# Editing a helical minibinder against an archaeal PadR domain

The target was a transcription regulator PadR N-terminal domain-containing protein from a Candidatus Bathyarchaeota archaeon, possibly just one domain of the full protein. Its site was a largely helical surface, with nonpolar side chains bordered by charged ones.

Target sequence: MQEVTMDETSVAKASKKIEERIIKKTLDLIVLRALEDESMSGYAIILFVNRKFGIRLSAGTVYSLLYSLERKNFIRAQVGKGAKCYVLSKKGEVTLRALKKMQNRLRALYGDIF

Starting binder, 67 residues: PLSREERIFERLFRRFERRARRLRRRHRRRRRRSGESSEELVEEFIEEVLDAFEEFLSGIFNYADAA

The predicted pose of the binder on its target:
């Protein structure tokens, strides 16, 4: 009989829950990065995130986020596509560029803290 | 020459950094008192750092536009 300790099972469940929390709280950044190279529909954004991070997000969660990002002028709707598509606004581009410049410092802090 | 956005994000990062380091000091003190780190202490520490990181990201995505 092979045993899996309760500590190992508990750690795996906690790690998965923490990972999902991190992804959900960084969705804003993930969406900006997805739109960096091309316009995308809300559905395409859902597929991108779910494939890249191995997590399933509800359509409602993603559309609520897109509404919020659009209201704050990080993304804008692109006219003339069949389905509604989004692109980065100028504010979205500037924000992403600035975040990329601090990426190494964020990694270093993570290493210092943990 | 940092851009306006970079200066704002720098302030947000430094606030996050200070809070994360305070949380680490508190965690280390609590671990010493208990003798051994419990799963509960580690989980609480991780959650607190994640909360601080979420505040940092919230600042990034809610900063005011230039006038």
């Amino acid at each position: 009989m092979q045993e899996v300790t309760m500590d190992e099972t508990s750690v795996a469940k906690a790690s998965k829950k923490i990972e999902e929390r991190i992804i959900k709280k960084t969705l804003d950044l993930i969406v900006l990065r997805a739109l960096e190279d091309e316009s995308m529909s809300g559905y395409a954004i859902i597929l991108f995130v779910n494939r890249k991070f191995g997590i399933r997000l509800s359509a409602g969660t993603v559309y609520s986020l897109l509404y919020s990002l659009e209201r704050k002028n990080f993304i804008r709707a692109q006219v003339g596509k069949g389905a509604k598509c989004y692109v980065l606004s100028k504010k979205g581009e500037v924000t992403l560029r600035a975040l990329k410049k601090m990426q190494n410092r964020l990694r270093a802090l993570y290493g210092d803290i943990f | 020459p940092l851009s306006r956005e970079e200066r704002i994000f720098e302030r947000l990062f430094r606030r996050f950094e200070r809070r994360a380091r305070r949380l680490r000091r508190r965690h280390r003190r609590r671990r010493r008192r208990s003798g051994e780190s419990s799963e509960e202490l580690v989980e609480e520490f991780i959650e607190e750092v994640l909360d601080a990181f979420e505040e940092f990201l919230s600042g990034i995505f809610n900063y005011a536009d230039a006038a």

All structures and outcomes here reflect how a prediction model saw the interface; none was measured in a lab.

The binder laid two helices against the site. Each round edited the best design so far, called the parent sequence, and was compared with it. Edited positions always belong to the binder.

## Round 1: Glu54→Lys + Phe61→Leu

In the second helix, Glu54 rested against target Lys25, while Phe61 sat among target Asp28, Leu29, Leu32, Leu69 and Phe74. The pair underperformed badly in silico. Lys54 formed a salt bridge with target Asp28, but Leu61 reached only Asp28 and Phe74. Leucine probably filled the pocket less well, though the charge reversal may also have hurt.

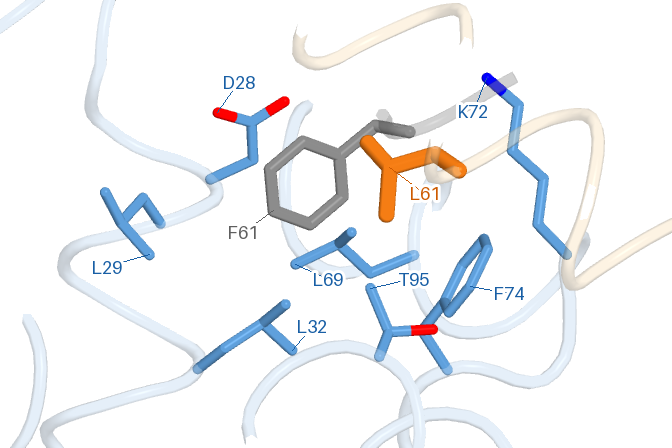
Phe61→Leu, with the old side chain gray, the new one orange, and target residues including Asp28, Leu32 and Phe74 blue. In every panel, a dashed line is a polar contact in that particular model; the text counts only contacts that most of the models share.

## Round 2: Glu47→Asn

Glu47, in the second helix, made a salt bridge with target Arg21. The edited design was level with the parent sequence in silico and was not kept. Asn47 only grazed target Ile18 and Arg21, suggesting that the bridge contributed little.

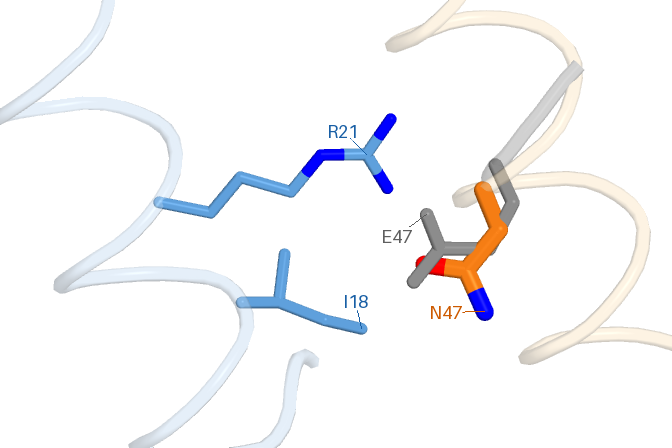
Glu47→Asn beside target Ile18 and Arg21.

## Round 3: Phe13→Ile + Ala20→Phe

On the first helix, Phe13 covered target Met102, Arg105, Leu106 and Leu109, and Ala20 touched target Ile113. In silico, this variant underperformed by a wide margin. The binder shifted, with Ile13 keeping only Met102 and Arg105, and Phe20 meeting Leu109. Shrinking one side chain while enlarging another may have spoiled the helix's fit.

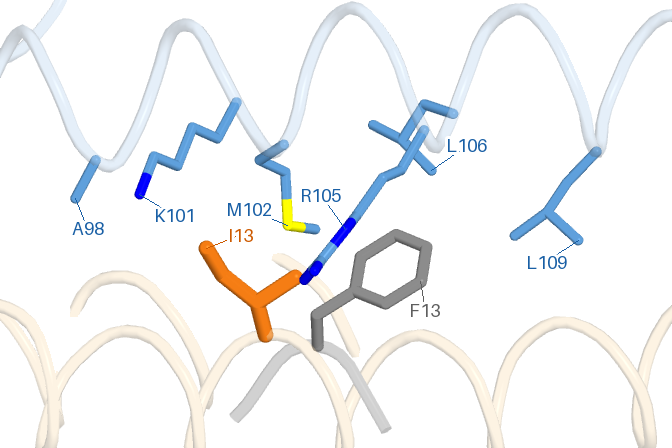
Phe13→Ile near target Met102, Arg105, Leu106 and Leu109.

## Round 4: Glu47→Leu + Phe56→His

Glu47 paired with target Arg21, and Phe56, further along the second helix, leaned on target Leu106. The result heavily underperformed the parent sequence in silico. In a shifted pose, Leu47 lay against target Arg21 and His56 against Met102. Since the bridge had seemed dispensable, polar histidine on a greasy surface was the likelier problem.

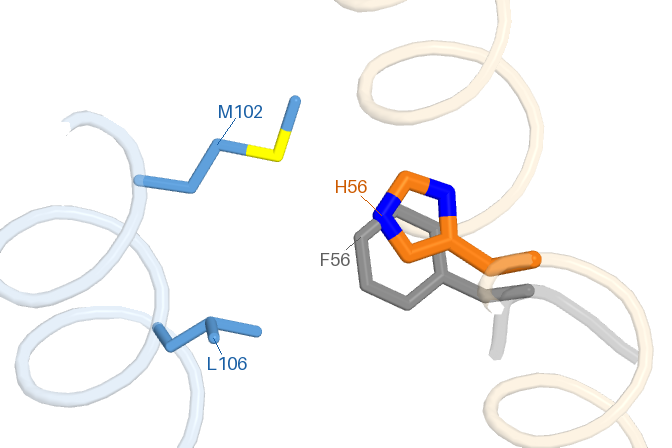
Phe56→His with target Met102 and Leu106.

## Round 5: Ala64→Phe

Ala64, near the end of the second helix, had no consistent contact with the target. This edit outperformed the starting design in silico and entered the parent sequence. Phe64 settled against target Phe74, Val94, Thr95 and Ala98, apparently covering nonpolar surface beyond alanine's reach. The pose also moved, bringing binder Phe16 and Phe53 onto target Leu106.

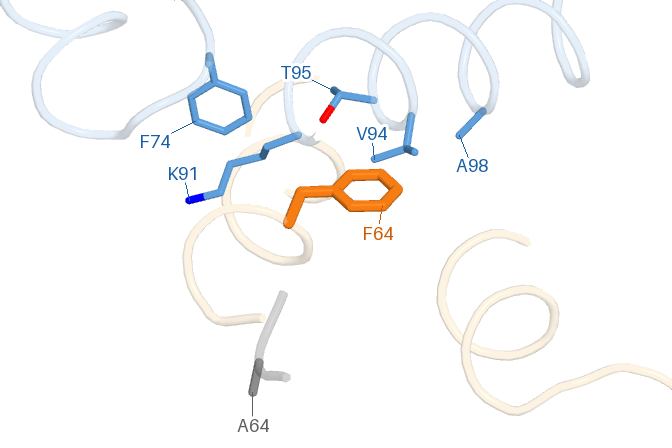
Ala64→Phe near target Phe74, Val94, Thr95 and Ala98, with the old binder overlaid on the new pose.

## Round 6: Arg24→Ser + Phe53→Met

First-helix Arg24 hydrogen-bonded to the backbone of target Asp112 and touched Ile113; second-helix Phe53 lay against target Thr26 and Leu106. Together the edits underperformed sharply in silico. Ser24 found the backbone of target Ile113, but Met53 merely brushed Thr26. Losing the ring's packing was a plausible cause, though neither edit was tried alone.

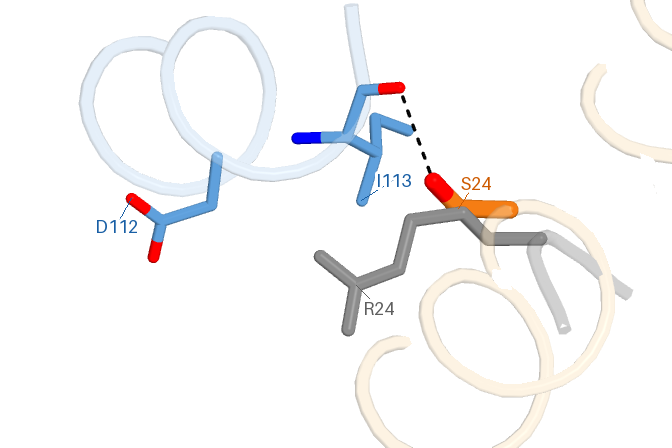
Arg24→Ser beside target Asp112 and Ile113.

## Round 7: Ile60→Tyr + Phe61→Tyr

Ile60 contacted target Leu99 and Met102, and its neighbor Phe61 now touched target Asp28, Leu32, Phe74 and Thr95. The double tyrosine underperformed severely in silico. The binder moved: Tyr60 met target Phe74 and hydrogen-bonded to Thr95, while Tyr61 kept only Asp28 and Phe74. Extra bulk and hydroxyl groups probably suited this snug patch poorly.

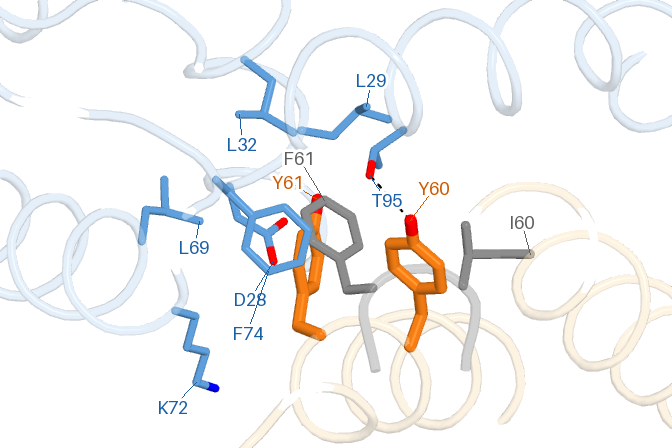
Ile60→Tyr + Phe61→Tyr near target Asp28, Leu32, Phe74 and Thr95.

## Round 8: Phe45→Leu + Phe56→Gln

On the second helix, Phe45 met target Ile113 and Phe114, while Phe56 spanned target Leu99, Met102 and Leu106. In silico, the design greatly underperformed. The model could not place it confidently, leaving no new contacts to interpret. Removing both rings may have weakened the nonpolar face or the binder's own fold.

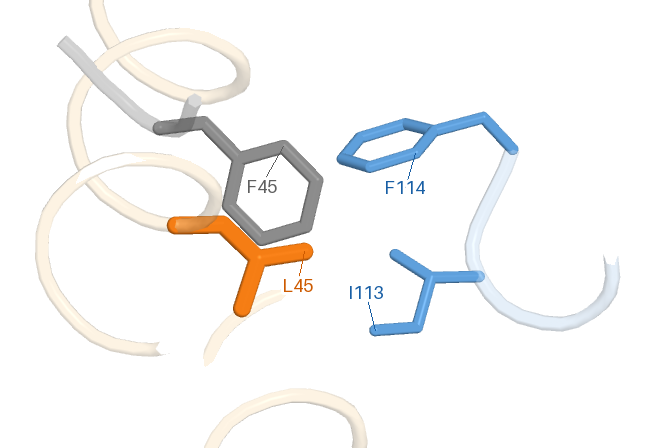
Phe45→Leu with target Ile113 and Phe114.

## Round 9: Phe61→Leu + Phe64→Gly

Both phenylalanines touched target Phe74 and Thr95, with Phe61 extending to Asp28 and Leu32, and Phe64 to Val94 and Ala98. Their replacement underperformed in silico. Leu61 held only target Asp28 and Phe74, and Gly64 scarcely reached Lys91. Lost packing was the likely reason, perhaps compounded by glycine's tendency to loosen helices.

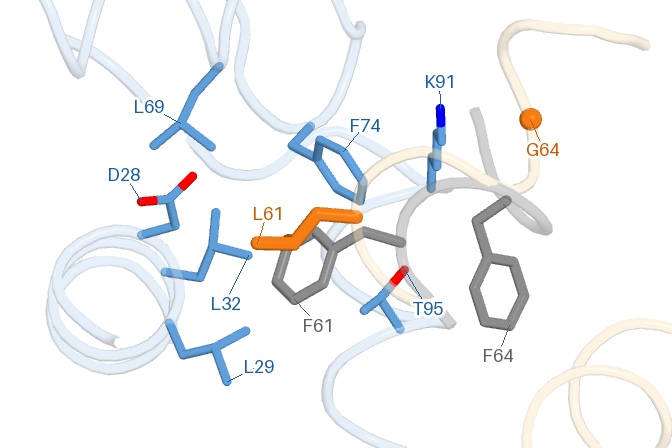
Phe61→Leu + Phe64→Gly near target Asp28, Phe74, Lys91 and Thr95.

## Round 10: Leu50→Val + Phe64→Leu

Leu50, midway along the second helix, touched target Ile22 and Lys25; Phe64 covered target Phe74, Val94, Thr95 and Ala98. The smaller side chains underperformed in silico. Val50 kept its partners, whereas Leu64 lost Val94 and Ala98. That pointed toward position 64, although valine is also a poorer helix former.

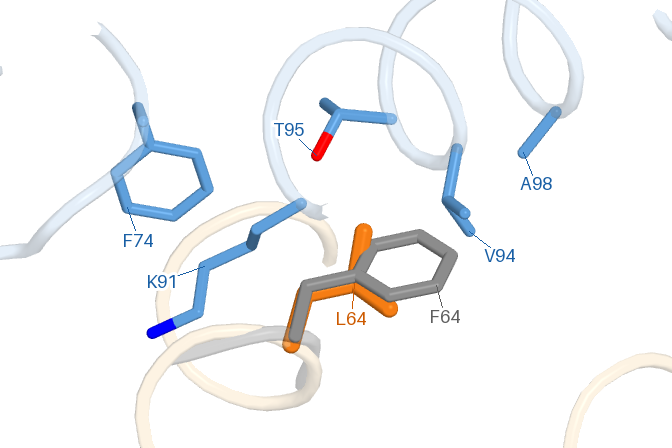
Phe64→Leu beside target Phe74, Val94, Thr95 and Ala98.

## Round 11: Phe53→Arg + Phe64→Met

Phe53 rested on target Thr26 and Leu106, and Phe64 on the patch around target Thr95. A large drop followed, with the variant underperforming in silico. Met64 retained most of that patch, but Arg53 traded its packing for a hydrogen bond to target Tyr110. A charge in this nonpolar stretch was probably costly.

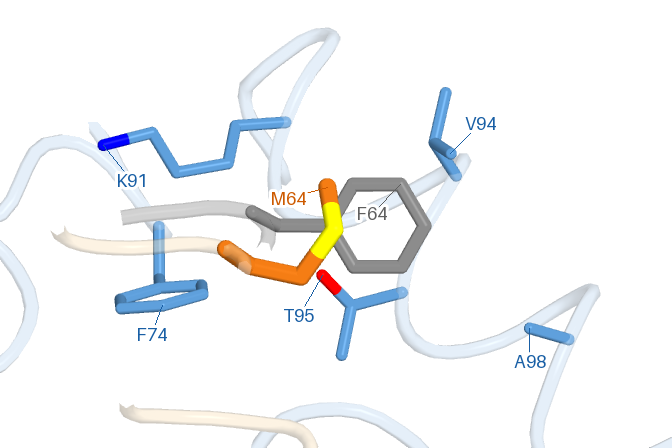
Phe64→Met near target Phe74, Lys91, Val94 and Thr95.

## Round 12: Arg21→Gly + Glu47→Gln

The binder's Arg21, in the first helix, bridged to target Asp112, while Glu47 bridged to the target's own Arg21. This combination underperformed drastically in silico, and no reliable pose emerged. Given the earlier tolerance for Asn47, suspicion fell on glycine, which removed a salt bridge and could have destabilized the helix.

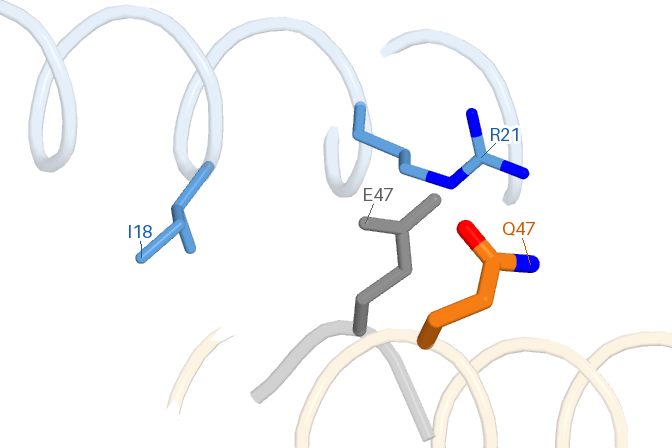
Glu47→Gln with target Ile18 and Arg21.

## Round 13: Glu10→Asp + Glu39→Leu

First-helix Glu10 formed a salt bridge with target Arg105, and Glu39, early in the second helix, hardly touched target Lys13. Against the parent sequence, the pair strongly underperformed in silico. Asp10 kept the bridge, and Leu39 gained target Met6, Ser10 and Ala14. Those contacts did not explain the drop, though binder Phe16 lost target Leu106 elsewhere.

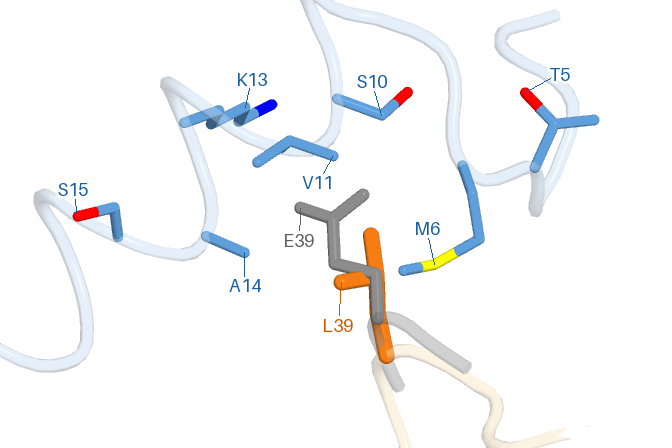
Glu39→Leu near target Met6, Ser10, Lys13 and Ala14.

## Round 14: Arg21→Ala + Phe56→Tyr

Binder Arg21 paired with target Asp112, and Phe56 contacted target Leu99, Met102 and Leu106. The new design underperformed in silico. Ala21 had no lasting partner, and Tyr56 only skimmed Leu99 and Met102. Either the missing bridge or a hydroxyl facing nonpolar surface could have been responsible.

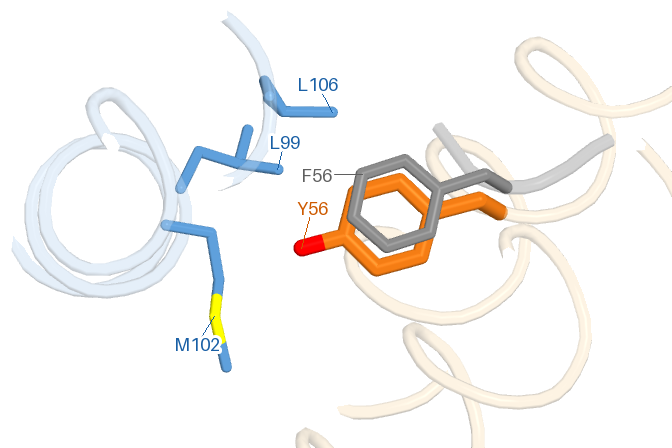
Phe56→Tyr beside target Leu99, Met102 and Leu106.

## Round 15: Phe13→Trp + Arg21→Trp

Phe13 lay on target Arg105, Leu106 and Leu109, with binder Arg21 bridging to target Asp112. In silico, the tryptophans underperformed. Trp13 added target Met102, and Trp21 touched target Leu109, Asp112 and Ile113. However, the bridge was gone and binder Phe16, Glu17 and Ala20 lost contacts, so the large rings may have displaced their neighbors.

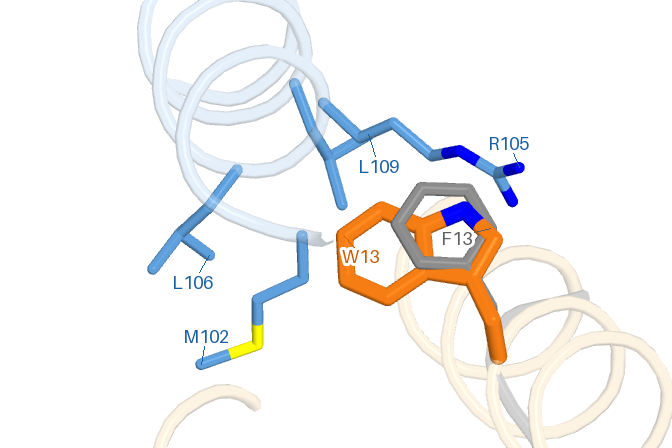
Phe13→Trp near target Met102, Arg105, Leu106 and Leu109.

## Round 16: Phe9→Leu + Glu54→Gln

First-helix Phe9 touched target Ala98 and Met102, while Glu54 made a salt bridge with target Lys25. This pair outperformed in silico, and both edits joined the parent sequence. Leu9 kept Ala98, binder Phe13 picked up Met102, and Gln54 hydrogen-bonded to Lys25. The contacts offered no clear explanation, and neither edit could be credited alone.

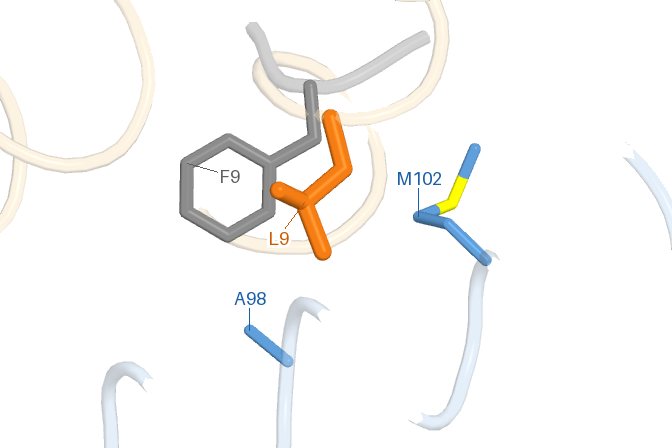
Phe9→Leu with target Ala98 and Met102.

## Round 17: Glu47→Asn + Asp65→Ala

Glu47 bridged to target Arg21; Asp65, near the binder's C-terminus, bridged to target Lys91 and touched Lys72 and Phe74. The variant matched the parent sequence in silico and was set aside. Asn47 hydrogen-bonded to target Arg21, while Ala65 kept Phe74 and bonded to Lys91 through its backbone. Neither charge appeared essential.

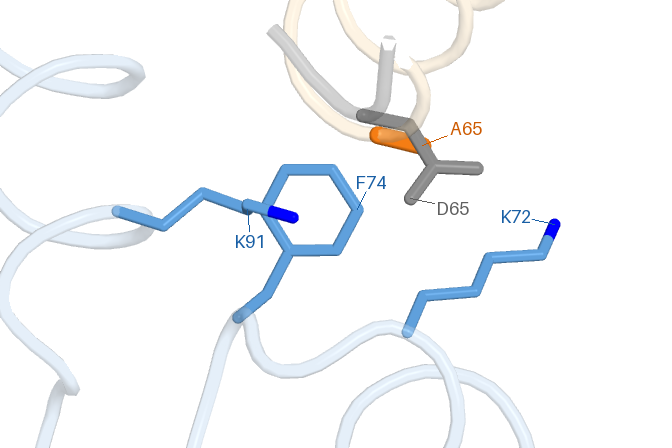
Asp65→Ala near target Lys72, Phe74 and Lys91.

## Round 18: Phe61→His

Phe61 sat against target Asp28, Leu32, Phe74 and Thr95. This single edit underperformed by a long way in silico. The pose changed, and His61 made only glancing contact with target Lys25 and Asp28. Alongside the leucine and tyrosine variants, this suggested that the pocket preferred a ring both large and nonpolar.

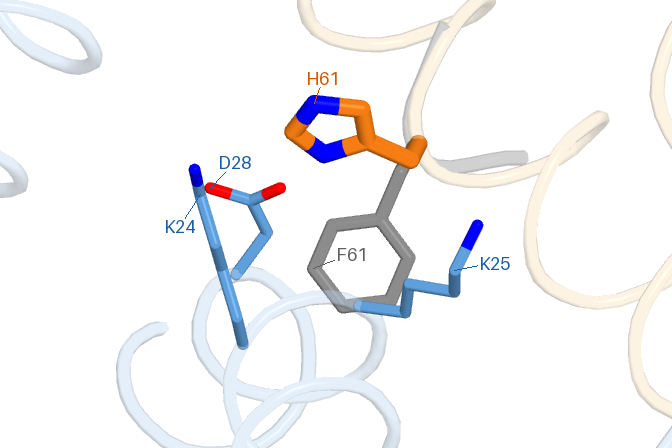
Phe61→His near target Lys24, Lys25 and Asp28, with the old binder overlaid on the new pose.

## Round 19: Glu10→Asp

Glu10 still formed its salt bridge with target Arg105. The edit made no real difference in silico and was not adopted. Asp10 preserved the bridge despite its shorter reach. This made Leu39 the likelier cause of the drop in round 13, although the parent sequence had since changed.

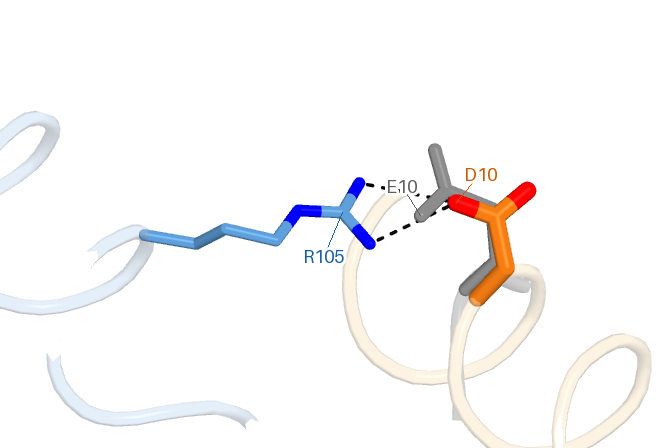
Glu10→Asp beside target Arg105.

## What the target wants from a binder

The best design came from round 16 and carried Phe9→Leu + Glu54→Gln + Ala64→Phe. It outperformed the start in silico, with a confidently predicted interface.

Final sequence: PLSREERILERLFRRFERRARRLRRRHRRRRRRSGESSEELVEEFIEEVLDAFQEFLSGIFNYFDAA

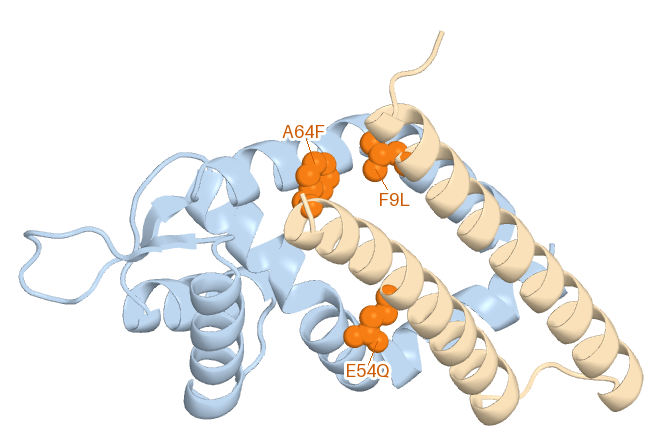
The whole final complex, with the target pale blue, the binder pale orange and side chains changed from the start as orange spheres.

The predictions favored a continuous nonpolar face rich in phenylalanine. The clearest evidence, from single edits, supported binder Phe61 against target Leu32 and Phe74, and Phe64 over target Val94, Thr95 and Ala98. Paired edits gave weaker support for binder Phe13, Phe53 and Phe56 around target Leu106, Ile60 on target Leu99, and Phe45 on target Ile113 and Phe114. Leucine at binder position 9 and glutamine at 54 were favored as a pair.

Around that face, the predictions were more permissive. Binder position 10 accepted either acid opposite target Arg105, and positions 47 and 65 could lose their charge. Binder Arg21 and Arg24, facing target Asp112, looked worth keeping, though neither was edited alone.

The predictions argued against polar or charged side chains in the nonpolar face, shrinking its central rings, and glycine in the helices. Added bulk helped where it reached uncovered surface at position 64, but designs with larger residues at positions 13, 20, 21 or 60 fared worse, even when they made new contacts.